An asparagine in a helical stretch of the target, a DUF3168 domain-containing protein from Bacillaceae, lay at the centre of this site, where several side chains of an antibody Fv converged on it. Every structure described here, and every gain, loss or tie, was a computational estimate rather than a measurement.

Target sequence: MTKLYDAQQAVFRCLKADNELRNSVTGVYDYVPDSTEFPYIVLGRVYSTPAPKTKTSEGETIEVTLDVWSTYKGKKETSDIVNLIKSALLSEEFEIDEADVIDQEIKSIEILEEDNELFHGTVVFEIILDME

Starting Fv: VH: DVQLQESGPSLVKPSQTLSLTCSVTGDSSTIPFLSWIRKFPGNRLEYMGYVNPGGGRYYNPSLKSRISITRDTSKNQYYLDLNSVTTEDTATYYCANRHLDYWGQGTLVTVSA VL: DIVLTQSPATLSVTPGNSVSLSCRASQSIDGDIHWYQQKSHESPRLLIKYSSFLESGIPSRFRGRGRGTRFRLSINSVETEDFGMYFCQQDMGEPGTFGGGTKLEIK

In silico complex, binder last:
Amino acid sequence: MTKLYDAQQAVFRCLKADNELRNSVTGVYDYVPDSTEFPYIVLGRVYSTPAPKTKTSEGETIEVTLDVWSTYKGKKETSDIVNLIKSALLSEEFEIDEADVIDQEIKSIEILEEDNELFHGTVVFEIILDME
Amino acid sequence: DVQLQESGPSLVKPSQTLSLTCSVTGDSSTIPFLSWIRKFPGNRLEYMGYVNPGGGRYYNPSLKSRISITRDTSKNQYYLDLNSVTTEDTATYYCANRHLDYWGQGTLVTVSA
Amino acid sequence: DIVLTQSPATLSVTPGNSVSLSCRASQSIDGDIHWYQQKSHESPRLLIKYSSFLESGIPSRFRGRGRGTRFRLSINSVETEDFGMYFCQQDMGEPGTFGGGTKLEIK
């Protein structure tokens, strides 16, 4: 049984509840409502791959991508929000029902200028689970 | 630490514009959004809107034709203008951050002839 | 707009007893409900965010629960400092809205 959705929701709740992060964005979304003001965070790609197995258990590596969108001119706002995401995720000790969290880490961070004064930050977060 | 303080007139005549200032002191880099809320007599609270660092704004549709929220980042000040007030706009006005974790002390504005 | 209905309007309690305050939403708001306390001549104070997350510095006798349309704030062993107004607030739908409040007063 994959814990993909459980992990996604744990990350989502962690970000929504962090006081400094939540007050630096319009909101944190799974689906962005029409006319949402920048800046905001949206859950991006979420996927699972097999993790190295123990002798008697099943392992799962889950990647959760978080996308930051901003129209602040320059990379400062996007960078600040990305750093807040990193801090919130790394300070959280995630608990996933019926699984042990073996490891959690930031896999990558990228900030790009898109077209027309739009900046896009991407944080890829990884959770490694050992399931019973 | 960040502190929010509302200021402005306590009495405004009907049909005039209510203008309030929220001053932010302390580490202002930690408050990128500023919201306005009001509490009417009888304990009814209404979210009025916000402004973000890039100048993006949200206004409650019930106020959209009358409200303006602006800011001066060099002074760490945020402004509320509410046009064409009536006695029904009598309330205590608060500023707060985006999701209302921190509130100012509030300022009572009475609209009366 | 999403209407939040709080009940009861007034709740009288002897210090040391426990209470539960109700907030009902006119449509599902998942868990996007927040609870505030306001004492006389003070600004609202955030107690609980997202139905159940206790804000830093708030005593553990405060607990929130609920999902969908029905939410509760519980205070275990009420203390004299707890008397005042309590509001629920949602910001899933725009505009964000508040309940009408529950006054907690000494019996």

Numbering runs sequentially along each chain, not by an antibody scheme. Binder residues carry VH or VL, and unprefixed residues belong to the target.

The asparagine was N23. CDR-H3 gathered around it and its neighbour R22, while VH F33 lay against S24, V25, T26 and P39. CDR-H2 reached E37 and F38, and VL covered the helical face bearing R13, K16, A17 and N19. Each variant was built on, and compared with, the best design so far, called the incumbent.

## VL Y50E

When VL Y50E was introduced into the starting design, predicted binding held roughly steady. The CDR-L2 tyrosine had rested against K16, A17 and R22. Glutamate still touched K16 and A17, formed a salt bridge with R22 and made a backbone hydrogen bond to R13. However, CDR-H3 lost some of its hold on N23, so gains and losses may have cancelled. The mutation was not kept.

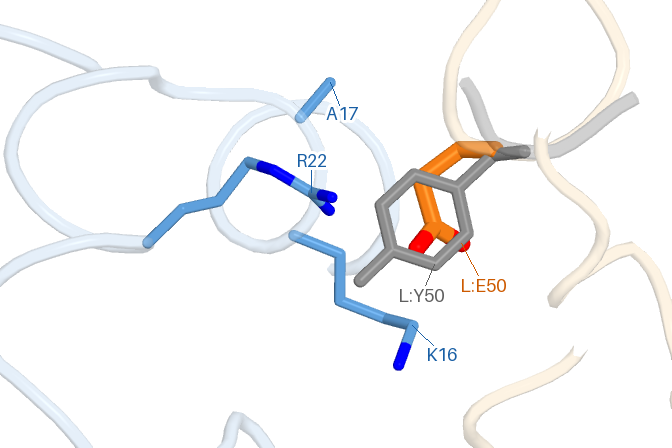
VL Y50E, with the old side chain in gray, the new one in orange, and target residues K16, A17 and R22 in blue. These views use one predicted model apiece and draw its polar contacts as dashes; a bond that most other predictions lack is treated as absent in the text.

## VH L100M

Carrying VH L100M, the Fv was predicted to bind far worse than the incumbent. This CDR-H3 leucine had only grazed N23, yet with methionine the complex could not be modelled reliably. So faint a contact does not explain the loss; the branched leucine may have supported the loop's shape. Leucine stayed.

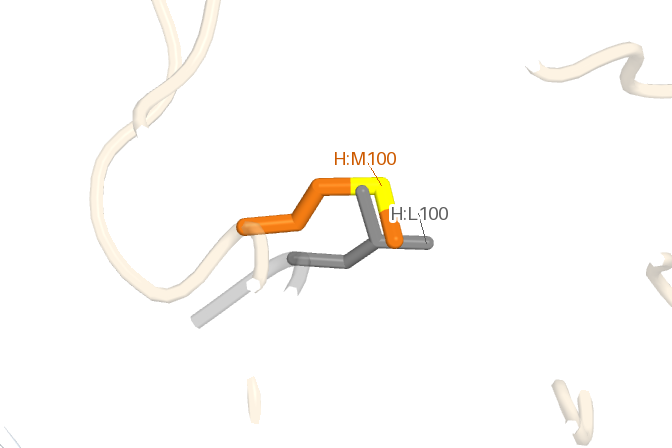
VH L100M, with no target residue near enough to be drawn.

## VH R98H

Variant VH R98H had a far lower predicted affinity than the incumbent. The arginine had leaned on N23 and T26, hydrogen bonding to N23 through its own backbone and also to the backbone of T26. Histidine gave no dependable binding geometry, plausibly because a short, rigid ring cannot match arginine's reach. It was discarded.

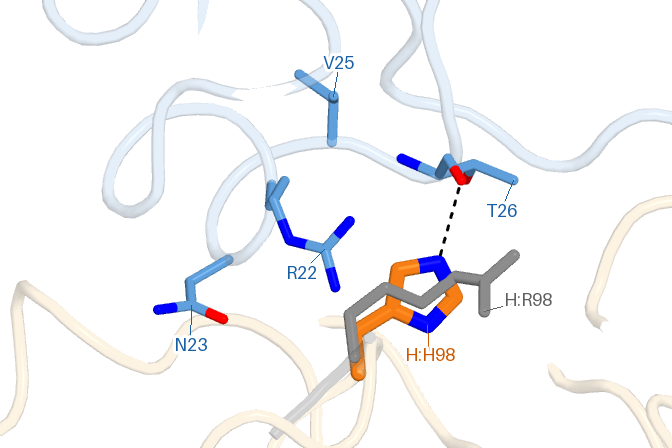
VH R98H beside target residues R22, N23, V25 and T26.

## VH H99Y

For the VH H99Y variant, computed affinity declined sharply. The histidine had nestled against R22 and N23, with hydrogen bonds to the backbone of R22 and T26 and from its own backbone to N23. With tyrosine, the placement of the Fv became uncertain. The larger ring probably did not fit so close to the target's main chain, and the incumbent stood.

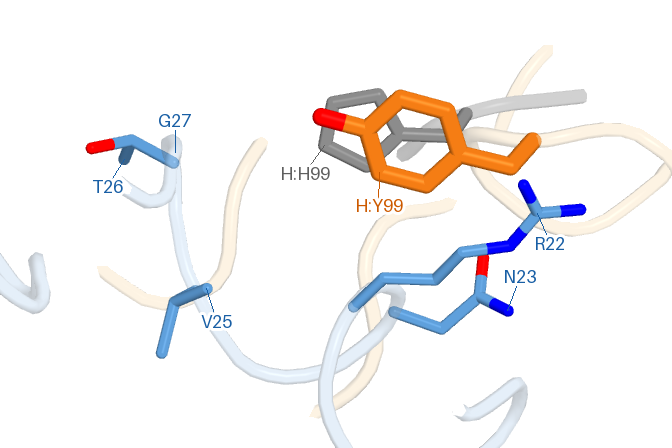
VH H99Y beside target residues R22, N23, V25, T26 and G27.

## VH G54Y

VH G54Y was likely a better binder than the incumbent, according to the prediction. Glycine at this CDR-H2 position had made no lasting contact. Tyrosine lay against Y72, K76 and E77 and hydrogen bonded to D80, while VH N52 switched from the F38 backbone to E77. VL Y50 also gained a hydrogen bond to R22 and left A17.

Tyrosine suits such a patch, since its ring can cover the carbon portions of charged side chains while its hydroxyl donates to a carboxylate. This variant became the incumbent.

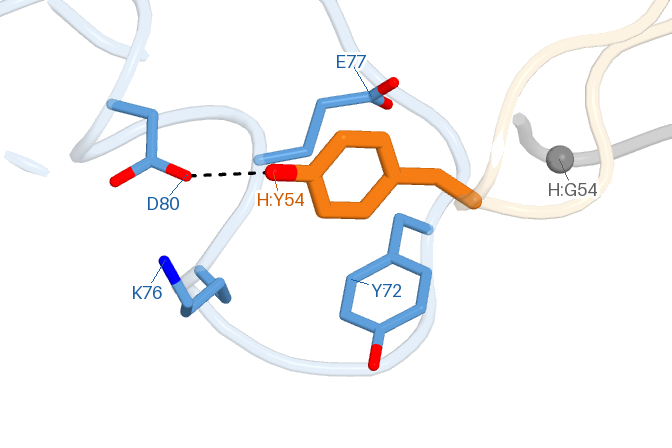
VH G54Y beside target residues Y72, K76, E77 and D80.

## VH Y58W + VH D101G

When VH Y58W + VH D101G was introduced, predicted binding fell steeply. Tryptophan at VH 58 merely brushed E37, as tyrosine had. Glycine at VH 101 gave up the aspartate's salt bridge with R22 and hydrogen bond to N23, and VL Y50 lost its bond to R22. Glycine may also have loosened CDR-H3, but the two mutations' effects could not be separated. Neither was kept.

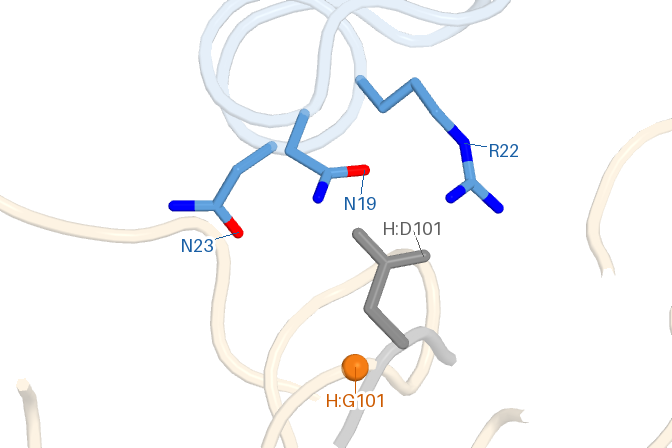
VH D101G beside target residues N19, R22 and N23.

## VH N52D

Carrying VH N52D, the Fv was expected to bind much worse than the incumbent. The asparagine had hydrogen bonded to E77, whereas the aspartate variant yielded no trustworthy complex. The two side chains are nearly the same shape, which points to chemistry: a donor amide had become a negative charge facing another carboxylate. Asparagine was retained.

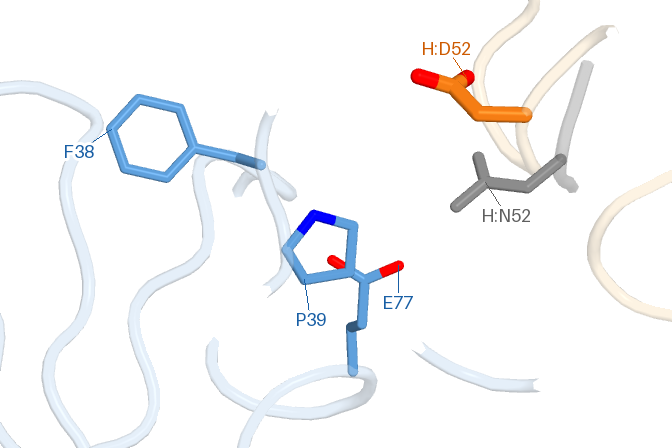
VH N52D beside target residues F38, P39 and E77.

## VH T30K

Variant VH T30K had a predicted affinity similar to the incumbent's. Neither threonine nor lysine at this CDR-H1 position held a consistent contact with the target, so the added charge apparently found no partner. The incumbent was unchanged.

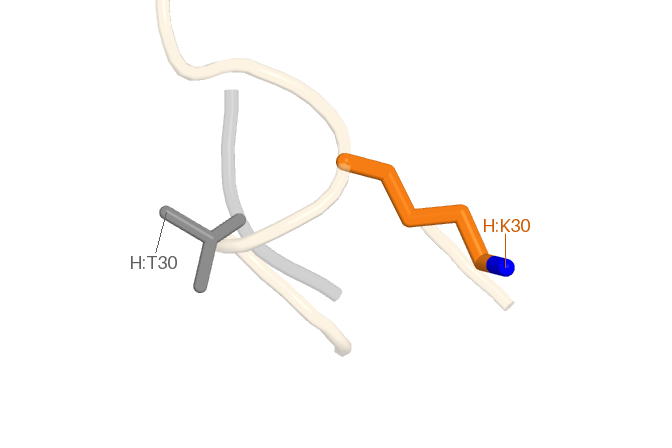
VH T30K, with no target residue within drawing range.

## VH H99A

For the VH H99A variant, predicted affinity improved. Alanine gave up histidine's hydrogen bonds to the backbone of R22, V25 and T26, but still touched R22 and used its own backbone to bond with R22 and N23. Around it, R22 changed partners, losing VL Y50 and the salt bridge with VH D101 while gaining a hydrogen bond from VL H34. VH D101 picked up N19.

Taken with the tyrosine result, this suggests a cramped position where a small side chain lets the loop settle. The mutation was carried forward.

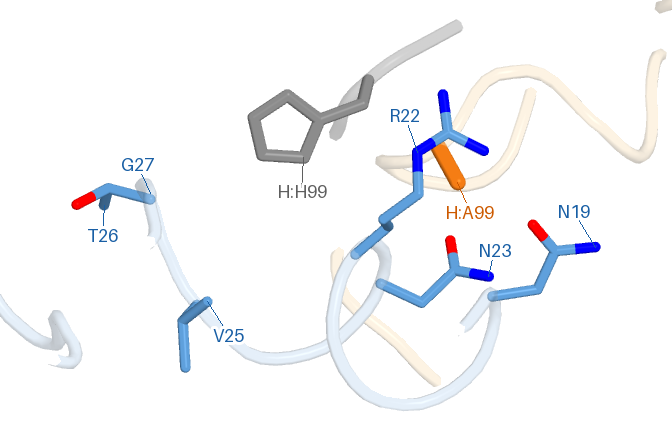
VH H99A beside target residues N19, R22, N23, V25, T26 and G27.

## VH P32R + VH D101A

VH P32R + VH D101A was likely a poorer binder than the incumbent, as modelled. In CDR-H1, arginine touched both N23 and S24 where proline had touched N23. Alanine at VH 101 lost the hydrogen bonds to N19 and N23, although VH T30 gained one to N23 and VH R98 met R22. Losing either proline's rigidity or the polar group at VH 101 could have been responsible. The pair was dropped.

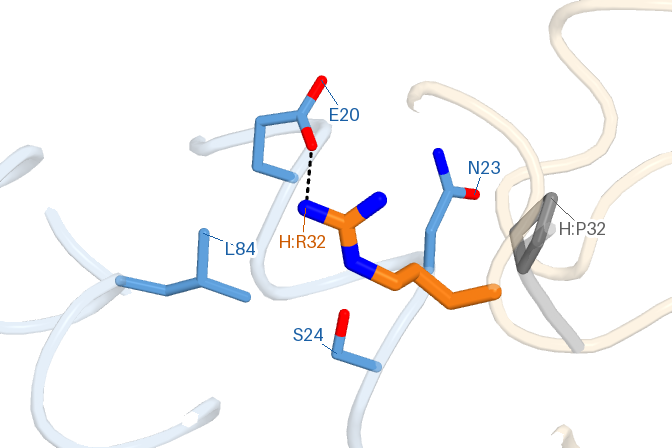
VH P32R beside target residues E20, N23, S24 and L84.

## VL F53I

When VL F53I was introduced, computed binding declined. Isoleucine touched R13 and A17 just as phenylalanine had, but VL H34 lost its hydrogen bond to R22, and VL K49 came near that like-charged residue. A flat aromatic face may lie better along R13 than a branched side chain does, keeping the rest of VL in position. Phenylalanine stayed.

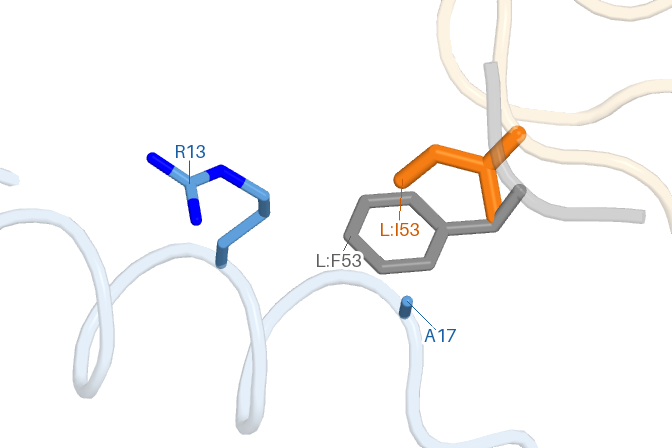
VL F53I beside target residues R13 and A17.

## VH Y54K + VL F53D

Carrying VH Y54K + VL F53D, the Fv was predicted to bind worse than the incumbent. Lysine abandoned K76, E77 and D80, instead touching T71 and Y72 and bonding to the T71 backbone. VH N52 returned from E77 to F38. Aspartate at VL 53 left R13 and hardly reached A17.

Both new charges looked complementary to nearby target residues, yet neither formed a salt bridge. Either lost ring could account for the decline, and neither mutation was adopted.

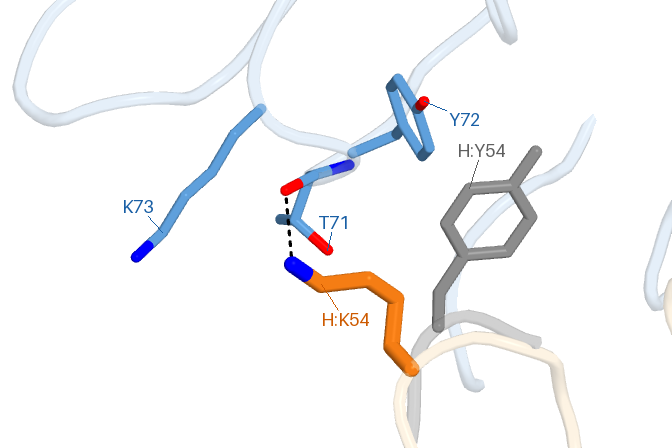
VH Y54K, with the old binder laid onto the new pose, beside target residues T71, Y72 and K73.

## VL E94L

Variant VL E94L had a higher predicted affinity than the incumbent. The CDR-L3 glutamate had only skimmed T26, whereas leucine settled against E37. The change probably helped both by removing a negative charge near an acidic residue and by offering a nonpolar surface to that residue's methylene groups. This became the new incumbent.

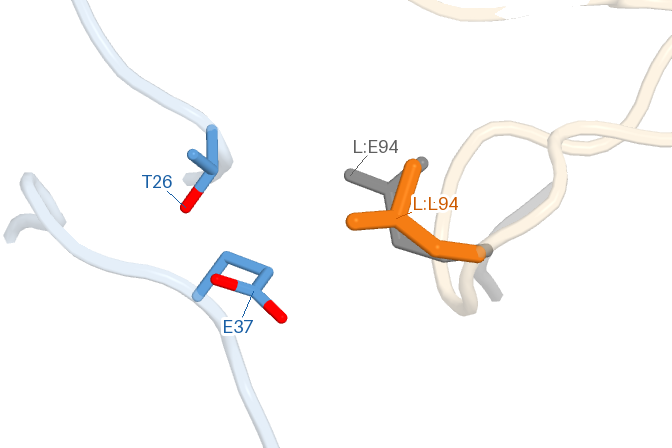
VL E94L beside target residues T26 and E37.

## VH T30K on the updated incumbent

For the VH T30K variant, now built on a design containing VH A99 and VL L94, predicted affinity again held about steady. Threonine had no persistent contact, and lysine came only marginally into reach of N23. Threonine was left in place.

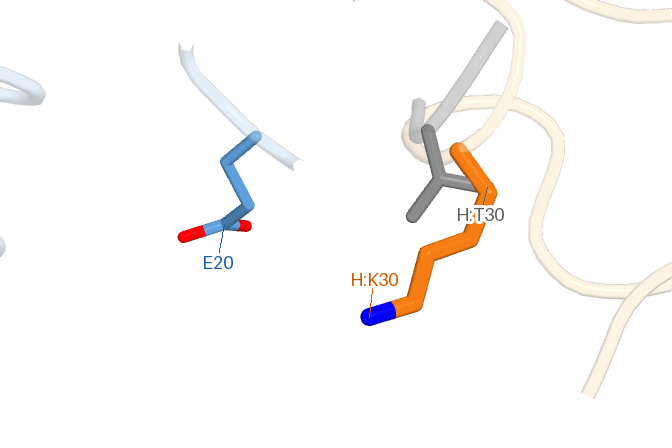
VH T30K beside target residue E20.

## VH D101N + VL S52D

VH D101N + VL S52D was likely a better binder than the incumbent, by the computed estimate. Asparagine at VH 101 lost the hydrogen bonds to N19 and N23 and retained only a faint touch on N19, while VH N97 also lost its bond to N23. In CDR-L2, aspartate replaced a serine with no regular contact and formed a salt bridge with R13.

That bridge is an appealing explanation, but neither mutation was tested alone. The result did indicate that the hydrogen bonds of VH D101 were dispensable in this setting. Both mutations were kept.

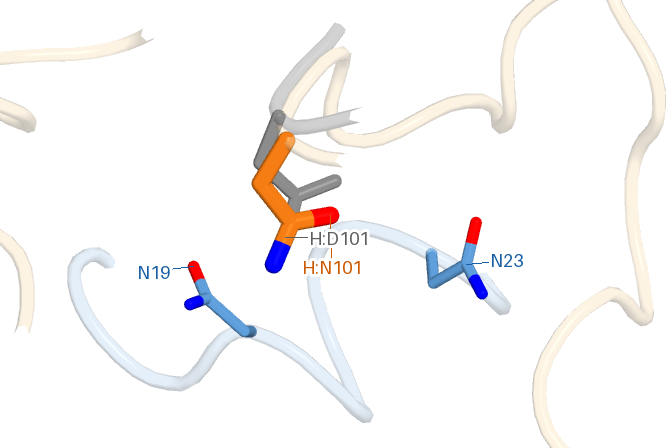
VH D101N beside target residues N19 and N23.

## What the predictions favor

The best design overall carried VH G54Y + VH H99A + VH D101N + VL S52D + VL E94L. It was predicted to bind far better than the starting Fv, with a confidently modelled interface.

Final Fv: VH: DVQLQESGPSLVKPSQTLSLTCSVTGDSSTIPFLSWIRKFPGNRLEYMGYVNPYGGRYYNPSLKSRISITRDTSKNQYYLDLNSVTTEDTATYYCANRALNYWGQGTLVTVSA VL: DIVLTQSPATLSVTPGNSVSLSCRASQSIDGDIHWYQQKSHESPRLLIKYSDFLESGIPSRFRGRGRGTRFRLSINSVETEDFGMYFCQQDMGLPGTFGGGTKLEIK

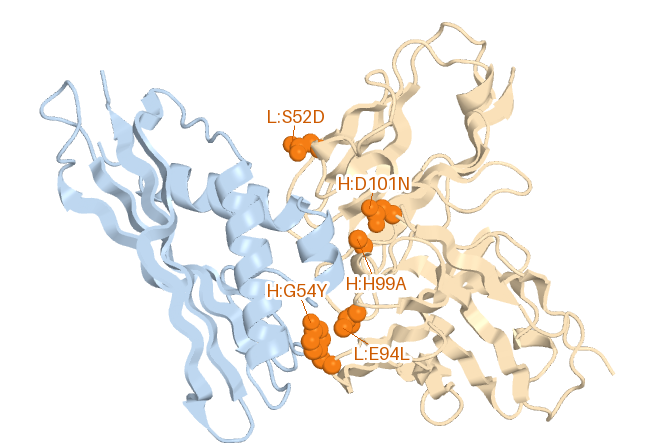
The whole final complex, with the target in pale blue, the binder in pale orange, and side chains that differ from the start as orange spheres.

At the centre, the predictions favored a close fit of the CDR-H3 backbone to R22 and N23, with arginine at VH 98, a small residue at VH 99 and leucine at VH 100. VH P32 and VH F33 covered the adjoining surface, and VL H34 hydrogen bonded to R22.

On one flank, the patch of Y72, K76, E77 and D80 favored tyrosine at VH 54 and a neutral donor at VH 52, while E37 suited a nonpolar VL 94. On the other, R13 and A17 favored an aromatic VL 53. Acidic VL D32 and VL D52 paired with K16 and R13, although VL D52 was only ever assessed together with VH N101.

The predictions argued against a larger ring at VH 99, histidine at VH 98, methionine at VH 100, negative charge at VH 52 and isoleucine at VL 53. Glycine or alanine at VH 101 also called for caution, though each appeared only in a paired mutation. Adding charge at VH 30 or VL 50 brought no clear predicted benefit, even when it created a salt bridge.